# Tuning a nanobody against a helix-turn-helix protein

The target is a helix-turn-helix DNA-binding domain protein, and this sequence may cover just one domain of it.

Target sequence: MLSTGATISRTVENLLAIMVSEDRDRLAGSTVRRVYSEKLKALATHLGVSEAYLPRKIQAGTWDAKELDQLAEFFEMWPGDFVPGPGDAETETEKA

Starting nanobody (VHH): QVQLVESGGGLVQAGGSLRLSCAVSGRTDSIGSMGWFRQAPGKEREFVAGIDLLLEDTYVADSAKGRFTISRDNAKNSVYLQMDSLKPEDTALYYCAAMKQSLFFAIDDEEFYDYWGQGTQVTVSS

Backbone model:
Amino acid sequence: MLSTGATISRTVENLLAIMVSEDRDRLAGSTVRRVYSEKLKALATHLGVSEAYLPRKIQAGTWDAKELDQLAEFFEMWPGDFVPGPGDAETETEKA
Amino acid sequence: QVQLVESGGGLVQAGGSLRLSCAVSGRTDSIGSMGWFRQAPGKEREFVAGIDLLLEDTYVADSAKGRFTISRDNAKNSVYLQMDSLKPEDTALYYCAAMKQSLFFAIDDEEFYDYWGQGTQVTVSS
Repeated sequence: MLSTGATISRTVENLLAIMVSEDRDRLAGSTVRRVYSEKLKALATHLGVSEAYLPRKIQAGTWDAKELDQLAEFFEMWPGDFVPGPGDAETETEKA
Repeated sequence: QVQLVESGGGLVQAGGSLRLSCAVSGRTDSIGSMGWFRQAPGKEREFVAGIDLLLEDTYVADSAKGRFTISRDNAKNSVYLQMDSLKPEDTALYYCAAMKQSLFFAIDDEEFYDYWGQGTQVTVSS
């Protein structure tokens, strides 16, 4: 079972991959690495951390309540969408 | 509880080819990325190639670009490094490594890798 912090990090990883996939389709000829770097830099800026530190933070999974709110704001989601709970992972209103 | 076992190393003449294999066992559902690193005698360990399993994309170090290809076989839980046009400078101990996260930005940074194999020796003679 993943800890709450590890679950939040896994969700961040998945959301970054989605953002990269959507932009790669629009930016023909762009490298995945360049697009990924752009998204990671934007998230780091939003969180107020360096680009070099953000991957370490994701790996460590040490998210506090303020940071969870910042993630929710950045990805335009609810804080509850980042943590495990019955039925929370299937918020159908965003997919309808 | 993830184990990585490399195979396919050996002695090969310059210009030749080798295919390294990395078999992954244990809790393989906890792996987000995999990579190959190498260390020549007297040198620091360096990144060779990596694959992000979530993004399904690869990244190859400049020193190996155009010569080495990383791939995976989901059916066998294995990752491969195809090495073509080998040079004596490629002589090294080659390590397979795995990262729990899908952090493609950090795919070439060994500090993010959680699991390591024991290595397989590649020796390229002139």

The site is a helical surface made of target R10, E13, N14, L16, A17, V20, V32, R33, Y36, S37, L40, P55, R56, I58 and Q59. Numbering runs sequentially along each chain rather than following an antibody scheme. Every structure and binding outcome here is computed, and none is measured in an assay. Each design makes its swaps on the running best, which at first is the starting nanobody.

## 1. G32Y

G32Y is predicted to bind tighter than the running best. The binder's glycine in CDR1 has no stable contact, whereas tyrosine rests against target R10. Aromatic rings pair well with arginine's flat, charged end, which may explain the gain. The swap carries forward.

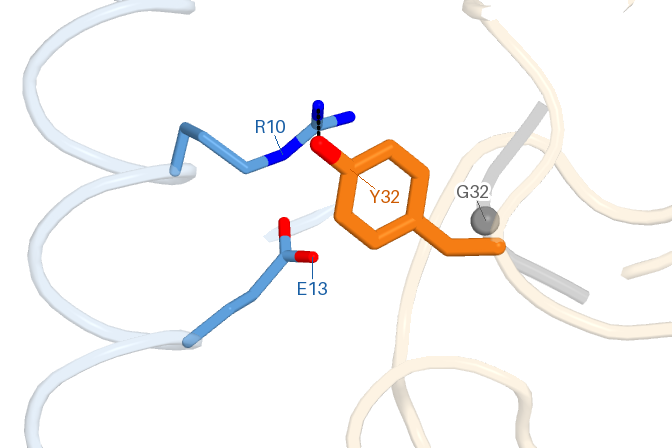
G32Y near target R10 and E13, with the old side chain gray, the new one orange and target residues blue. Each close-up shows one of several predicted models, with close polar atoms joined by dashes; the text counts only contacts that most of the models share.

## 2. D57E

Carrying D57E, the binder forms a predicted interaction about as strong as that of the running best. Both acids at this CDR2 position touch target V32, and the longer glutamate adds a salt bridge to target R24. The cost of ordering and desolvating those side chains may cancel the benefit. The binder keeps D57.

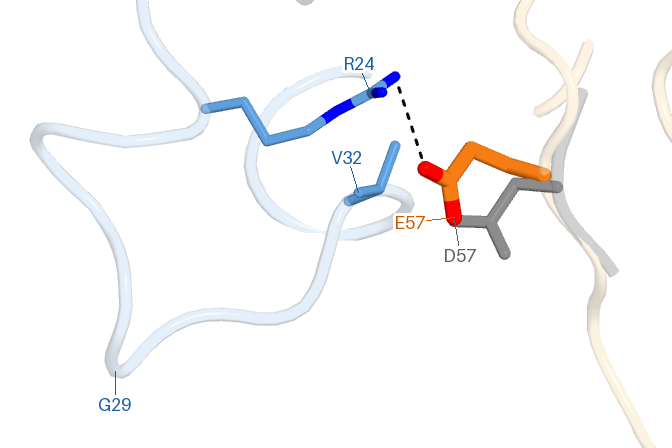
D57E with target R24, G29 and V32.

## 3. S102F

S102F leaves the nanobody a much weaker binder in the prediction. The CDR3 serine lies against target E13, and its backbone hydrogen-bonds to target E13 and Y36. The variant cannot be placed reliably. My inference is that a ring is too bulky where the loop runs this close to the target.

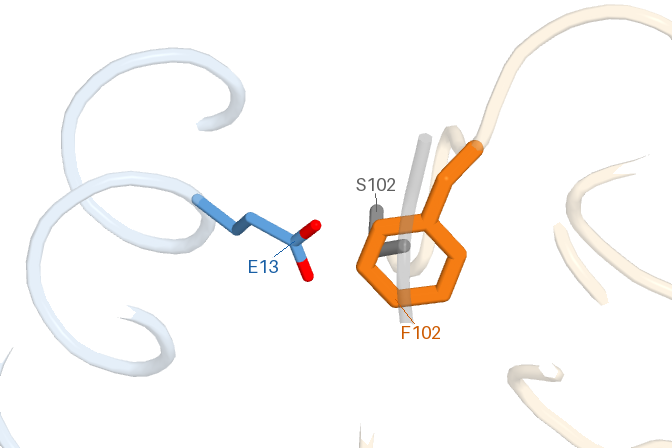
S102F beside target E13.

## 4. L54V

For L54V, predicted affinity is lower than that of the running best. The CDR2 leucine leans on target E13 and A17, while the valine variant has no dependable binding geometry. Valine is also hydrophobic, but it is shorter and may not reach the helix, so leucine stays.

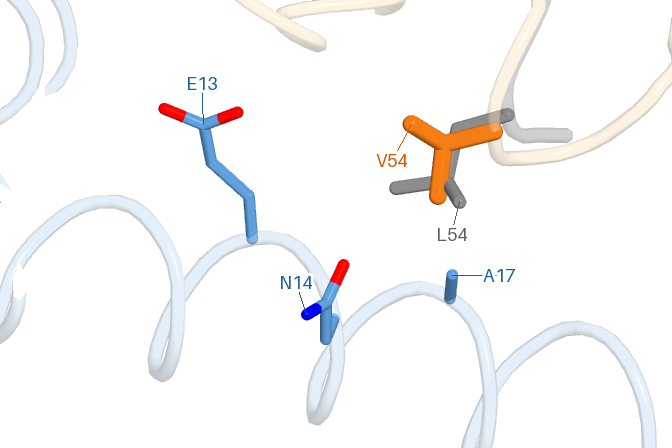
L54V with target E13, N14 and A17.

## 5. F112N

The binder bearing F112N is expected to stick far worse than the running best. This CDR3 phenylalanine covers target P55, R56 and Q59, with a backbone hydrogen bond to the last. How the variant sits is uncertain, but a small amide probably cannot replace a broad ring against proline and the long arginine and glutamine side chains.

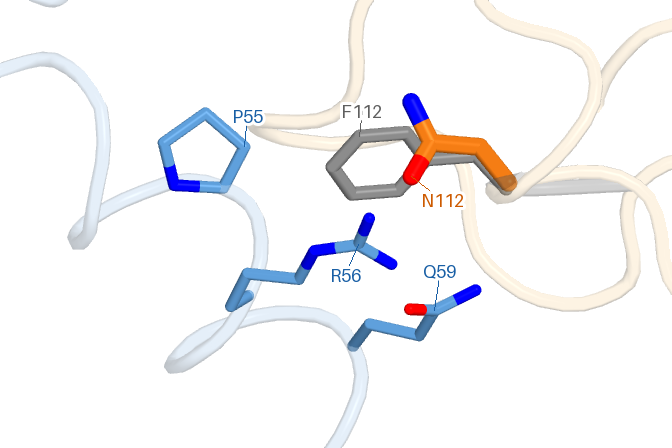
F112N laid onto the earlier design's pose, with target P55, R56 and Q59.

## 6. L55M+Q101H

L55M+Q101H comes out tighter than the running best in the prediction. In CDR2, methionine keeps leucine's contacts with target A17, V20 and Y36 and also reaches L16, although a backbone hydrogen bond to target R24 goes. In CDR3, histidine sits against target E13 and Q59 as glutamine does, and adds a hydrogen bond to E13. Elsewhere, binder Y59 loses its hydrogen bond to target R33.

A flexible hydrophobe suits the nonpolar patch and a hydrogen-bond donor suits the glutamate, but the credit cannot be divided between them. Both swaps carry forward.

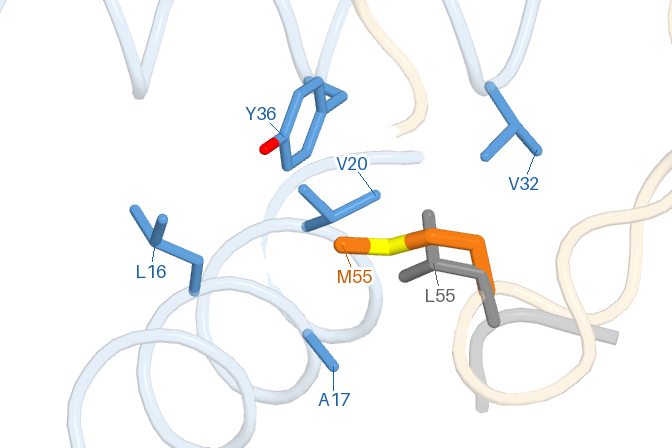
L55M with target L16, A17, V20, V32 and Y36.

## 7. H101G

With H101G, the modelled interaction is far weaker than that of the running best. Glycine removes the side chain that hydrogen-bonds to target E13 and touches Q59, and no convincing complex emerges. Lost contact and a floppier CDR3 could both contribute.

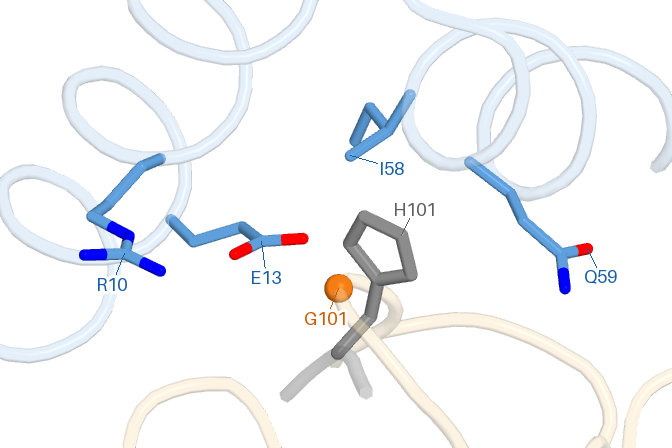
H101G with target R10, E13, I58 and Q59.

## 8. S102N

S102N makes for a much weaker predicted binder. Asparagine keeps the backbone hydrogen bond to target E13 and adds one to Y36. Binder Y59 gains contact with target S30 and a hydrogen bond to R33, and binder F105 reaches target P55. However, binder L54 comes away from target E13 and A17, and binder M55 from target L16.

The larger side chain may shift the binder enough to unseat CDR2. Along with S102F, this suggests there is little spare room, so serine stays.

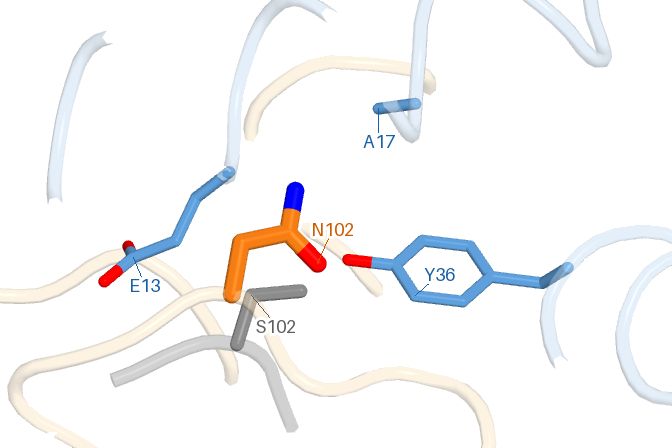
S102N with target E13, A17 and Y36.

## 9. L103P

Predicted affinity for L103P is far below that of the running best. The CDR3 leucine nestles against target P55 and I58, and the proline variant has no trustworthy placement. Proline has less reach and restricts the backbone, so it may both empty this spot and distort the loop.

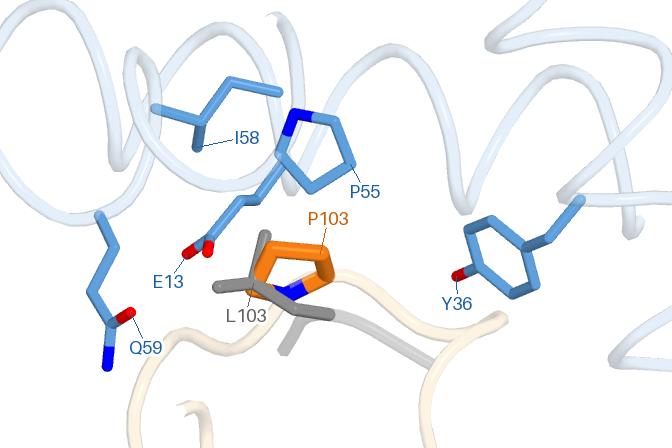
L103P with target E13, Y36, P55, I58 and Q59.

## 10. L103F

The L103F binder is expected to hold on less well than the running best. The ring still touches target P55 and I58 and extends to Q59, while nearby CDR3 residues gain contacts with target Y36, P55 and I58. Against that, binder E111 loses its salt bridge to target R56, binder F112 its backbone hydrogen bond to target Q59, and binder M55 its contact with target L16. The extra bulk appears to displace its neighbours, and leucine is retained.

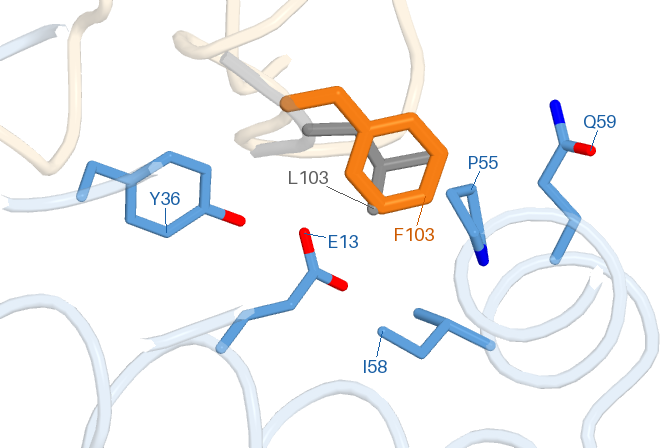
L103F with target E13, Y36, P55, I58 and Q59.

## 11. H101S

H101S is predicted to be far looser than the running best. Histidine spans target E13 and Q59, whereas the serine variant's position is unresolved. Serine can donate a hydrogen bond but is probably too short here. Reach would also explain why glutamine and histidine are accommodated and glycine is not.

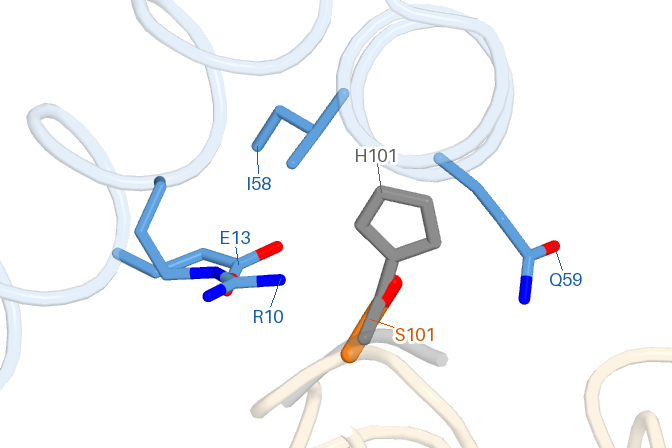
H101S with target R10, E13, I58 and Q59.

## 12. L103P+D108L

Carrying L103P+D108L, the binder has a much weaker computed interaction than the running best. These CDR3 swaps remove the leucine against target P55 and I58 and the aspartate that forms a salt bridge with target R33. No reliable arrangement is found. L103P alone already does this badly, so we learn little about D108L beyond its failure to rescue the proline.

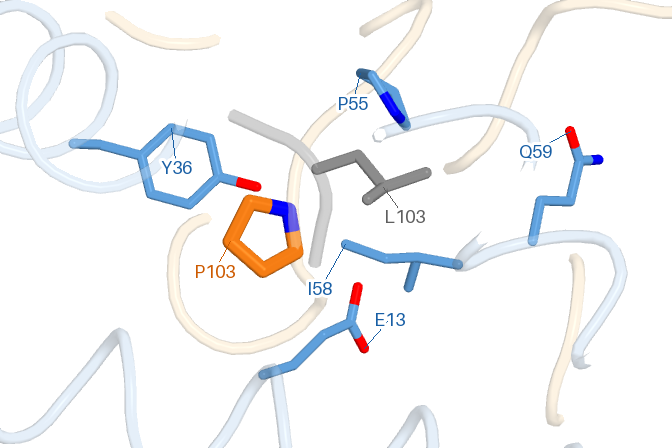
L103P with target E13, Y36, P55, I58 and Q59.

## 13. F112D

F112D leaves the nanobody a far weaker predicted binder. The ring over target P55, R56 and Q59 is gone, and the variant's binding mode is unclear. An acid next to that arginine might look attractive, but this result and F112N both suggest that the spot needs a broad nonpolar surface.

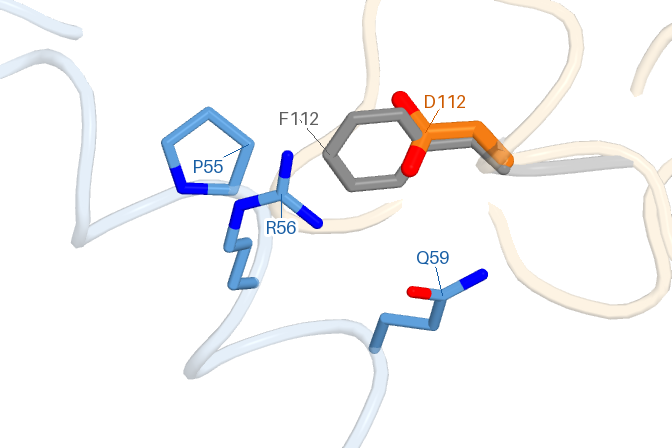
F112D laid onto the earlier design's pose, with target P55, R56 and Q59.

## 14. F105N

For F105N, predicted affinity is far higher than that of the running best. In CDR3, asparagine preserves phenylalanine's backbone hydrogen bond to target R33 and its contacts with Y36, S37 and L40. It also hydrogen-bonds to target S37. The amide probably helps by giving that serine a polar partner while still fitting the space. The swap carries forward.

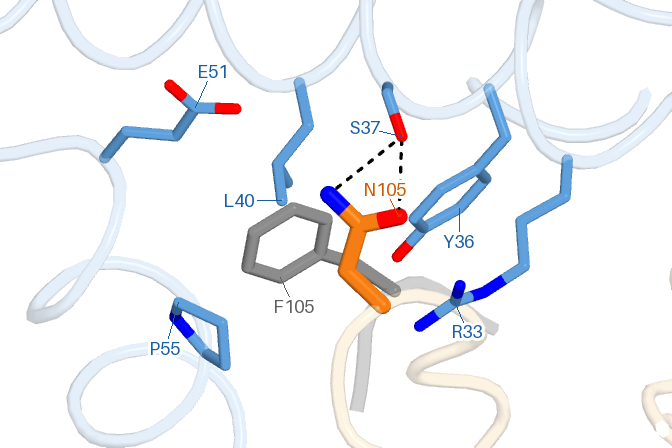
F105N with target R33, Y36, S37, L40, E51 and P55.

## 15. K100E+L103N

The binder bearing K100E+L103N is expected to stick worse than the running best. Binder position 100, in CDR3, keeps its backbone hydrogen bond to target R10. Asparagine at 103 still touches target P55 and I58 and adds a hydrogen bond to the P55 backbone. Binder H101 gains a hydrogen bond to the backbone of target Q59, and binder S102 gains contact with target E13.

The contacts do not explain the decline. Burying an amide on a nonpolar patch or reversing the charge could each be responsible, and neither swap is kept.

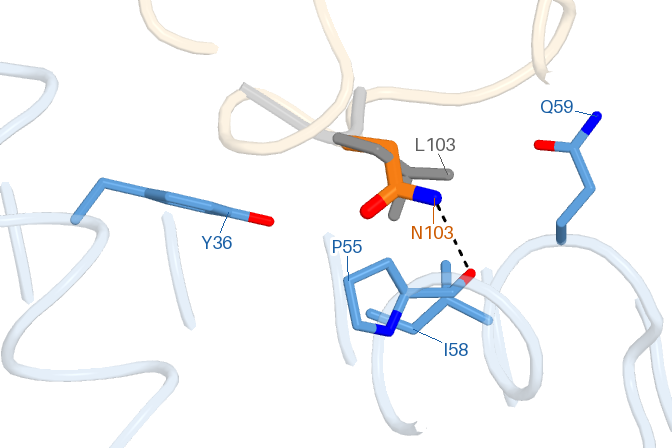
L103N with target Y36, P55, I58 and Q59.

## 16. Y32I

Y32I is predicted to be much looser than the running best. The CDR1 tyrosine rests on target R10, while the isoleucine variant cannot be positioned with confidence. Losing that contact may not be the whole story, since the starting glycine lacks it too. A branched side chain might also fit this loop poorly.

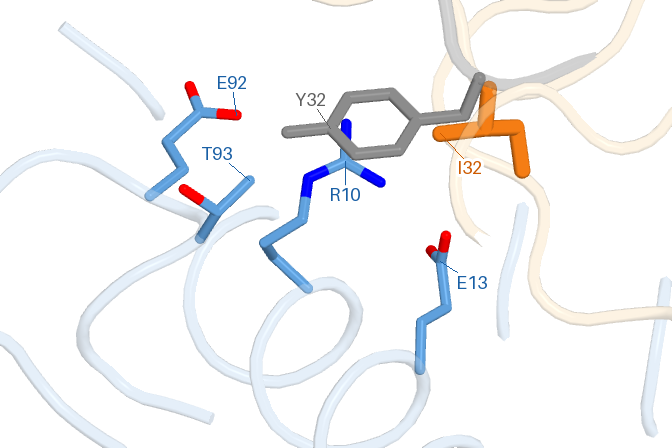
Y32I laid onto the earlier design's pose, with target R10, E13, E92 and T93.

## 17. E111Q

With E111Q, the modelled interaction roughly matches that of the running best. The CDR3 glutamate's salt bridge to target R56 becomes a hydrogen bond from glutamine. A polar partner of this length seems sufficient, with or without the charge. The binder keeps E111.

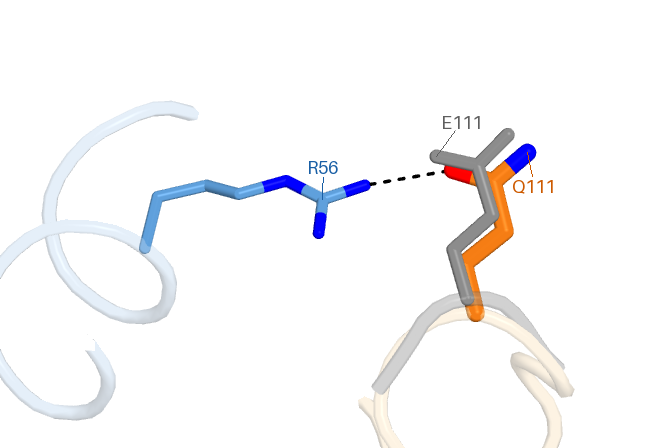
E111Q beside target R56.

## 18. Y32G+N105I

Y32G+N105I leaves the nanobody a weaker predicted binder than the running best. Glycine gives up the CDR1 contact with target R10, and binder K100 loses its backbone hydrogen bond to that arginine. Isoleucine retains the backbone bond to target R33 and the contacts with Y36, S37 and L40, but lacks the hydrogen bond to S37. These losses fit the lessons of designs 1 and 14, although this pair does not separate their costs. Neither swap is kept.

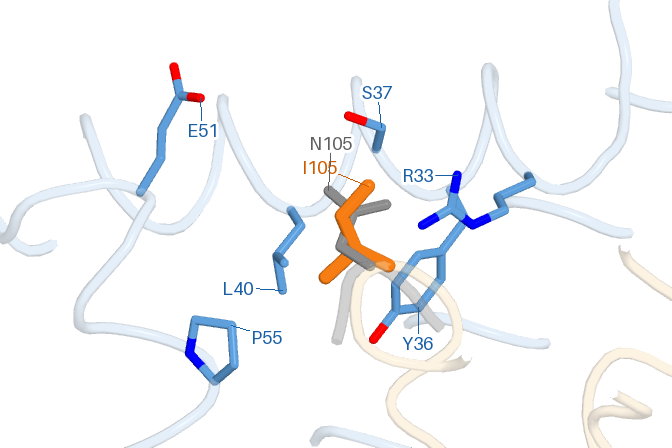
N105I with target R33, Y36, S37, L40, E51 and P55.

## The best design

The overall best is design 14, which carries G32Y+L55M+Q101H+F105N. It is predicted to bind far better than the starting nanobody, and its interface is modelled with confidence.

Final sequence: QVQLVESGGGLVQAGGSLRLSCAVSGRTDSIYSMGWFRQAPGKEREFVAGIDLLMEDTYVADSAKGRFTISRDNAKNSVYLQMDSLKPEDTALYYCAAMKHSLFNAIDDEEFYDYWGQGTQVTVSS

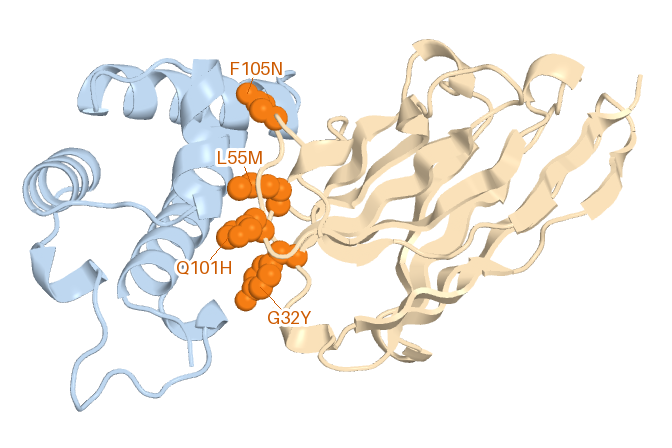
The whole final complex, with the target pale blue, the binder pale orange and side chains that differ from the start as orange spheres.

## What this target wants

The predictions favor an interface carried mainly by CDR3. On the binder, that means a long polar side chain at 101 reaching target E13, a small serine at 102, and leucine at 103 against target P55 and I58. They also favor asparagine at 105 to pair with target S37, and phenylalanine at 112 over target P55, R56 and Q59. Binder F104 lies against target V32, R33 and Y36, though no swap tests it.

In support, they favor tyrosine at binder 32 against target R10, and leucine at binder 54 near target A17. Methionine at binder 55 reaches target L16, but its benefit is seen only together with Q101H. Binder 57 accepts either acid, and 111 accepts glutamate or glutamine.

The swaps to avoid, by these predictions, are isoleucine at 32, shorter side chains at 54 or 101, larger ones at 102, proline or phenylalanine at 103, and small polar residues at 112. An added hydrogen bond or salt bridge is no guarantee of better predicted binding, so check what the rest of the interface gives up to make it.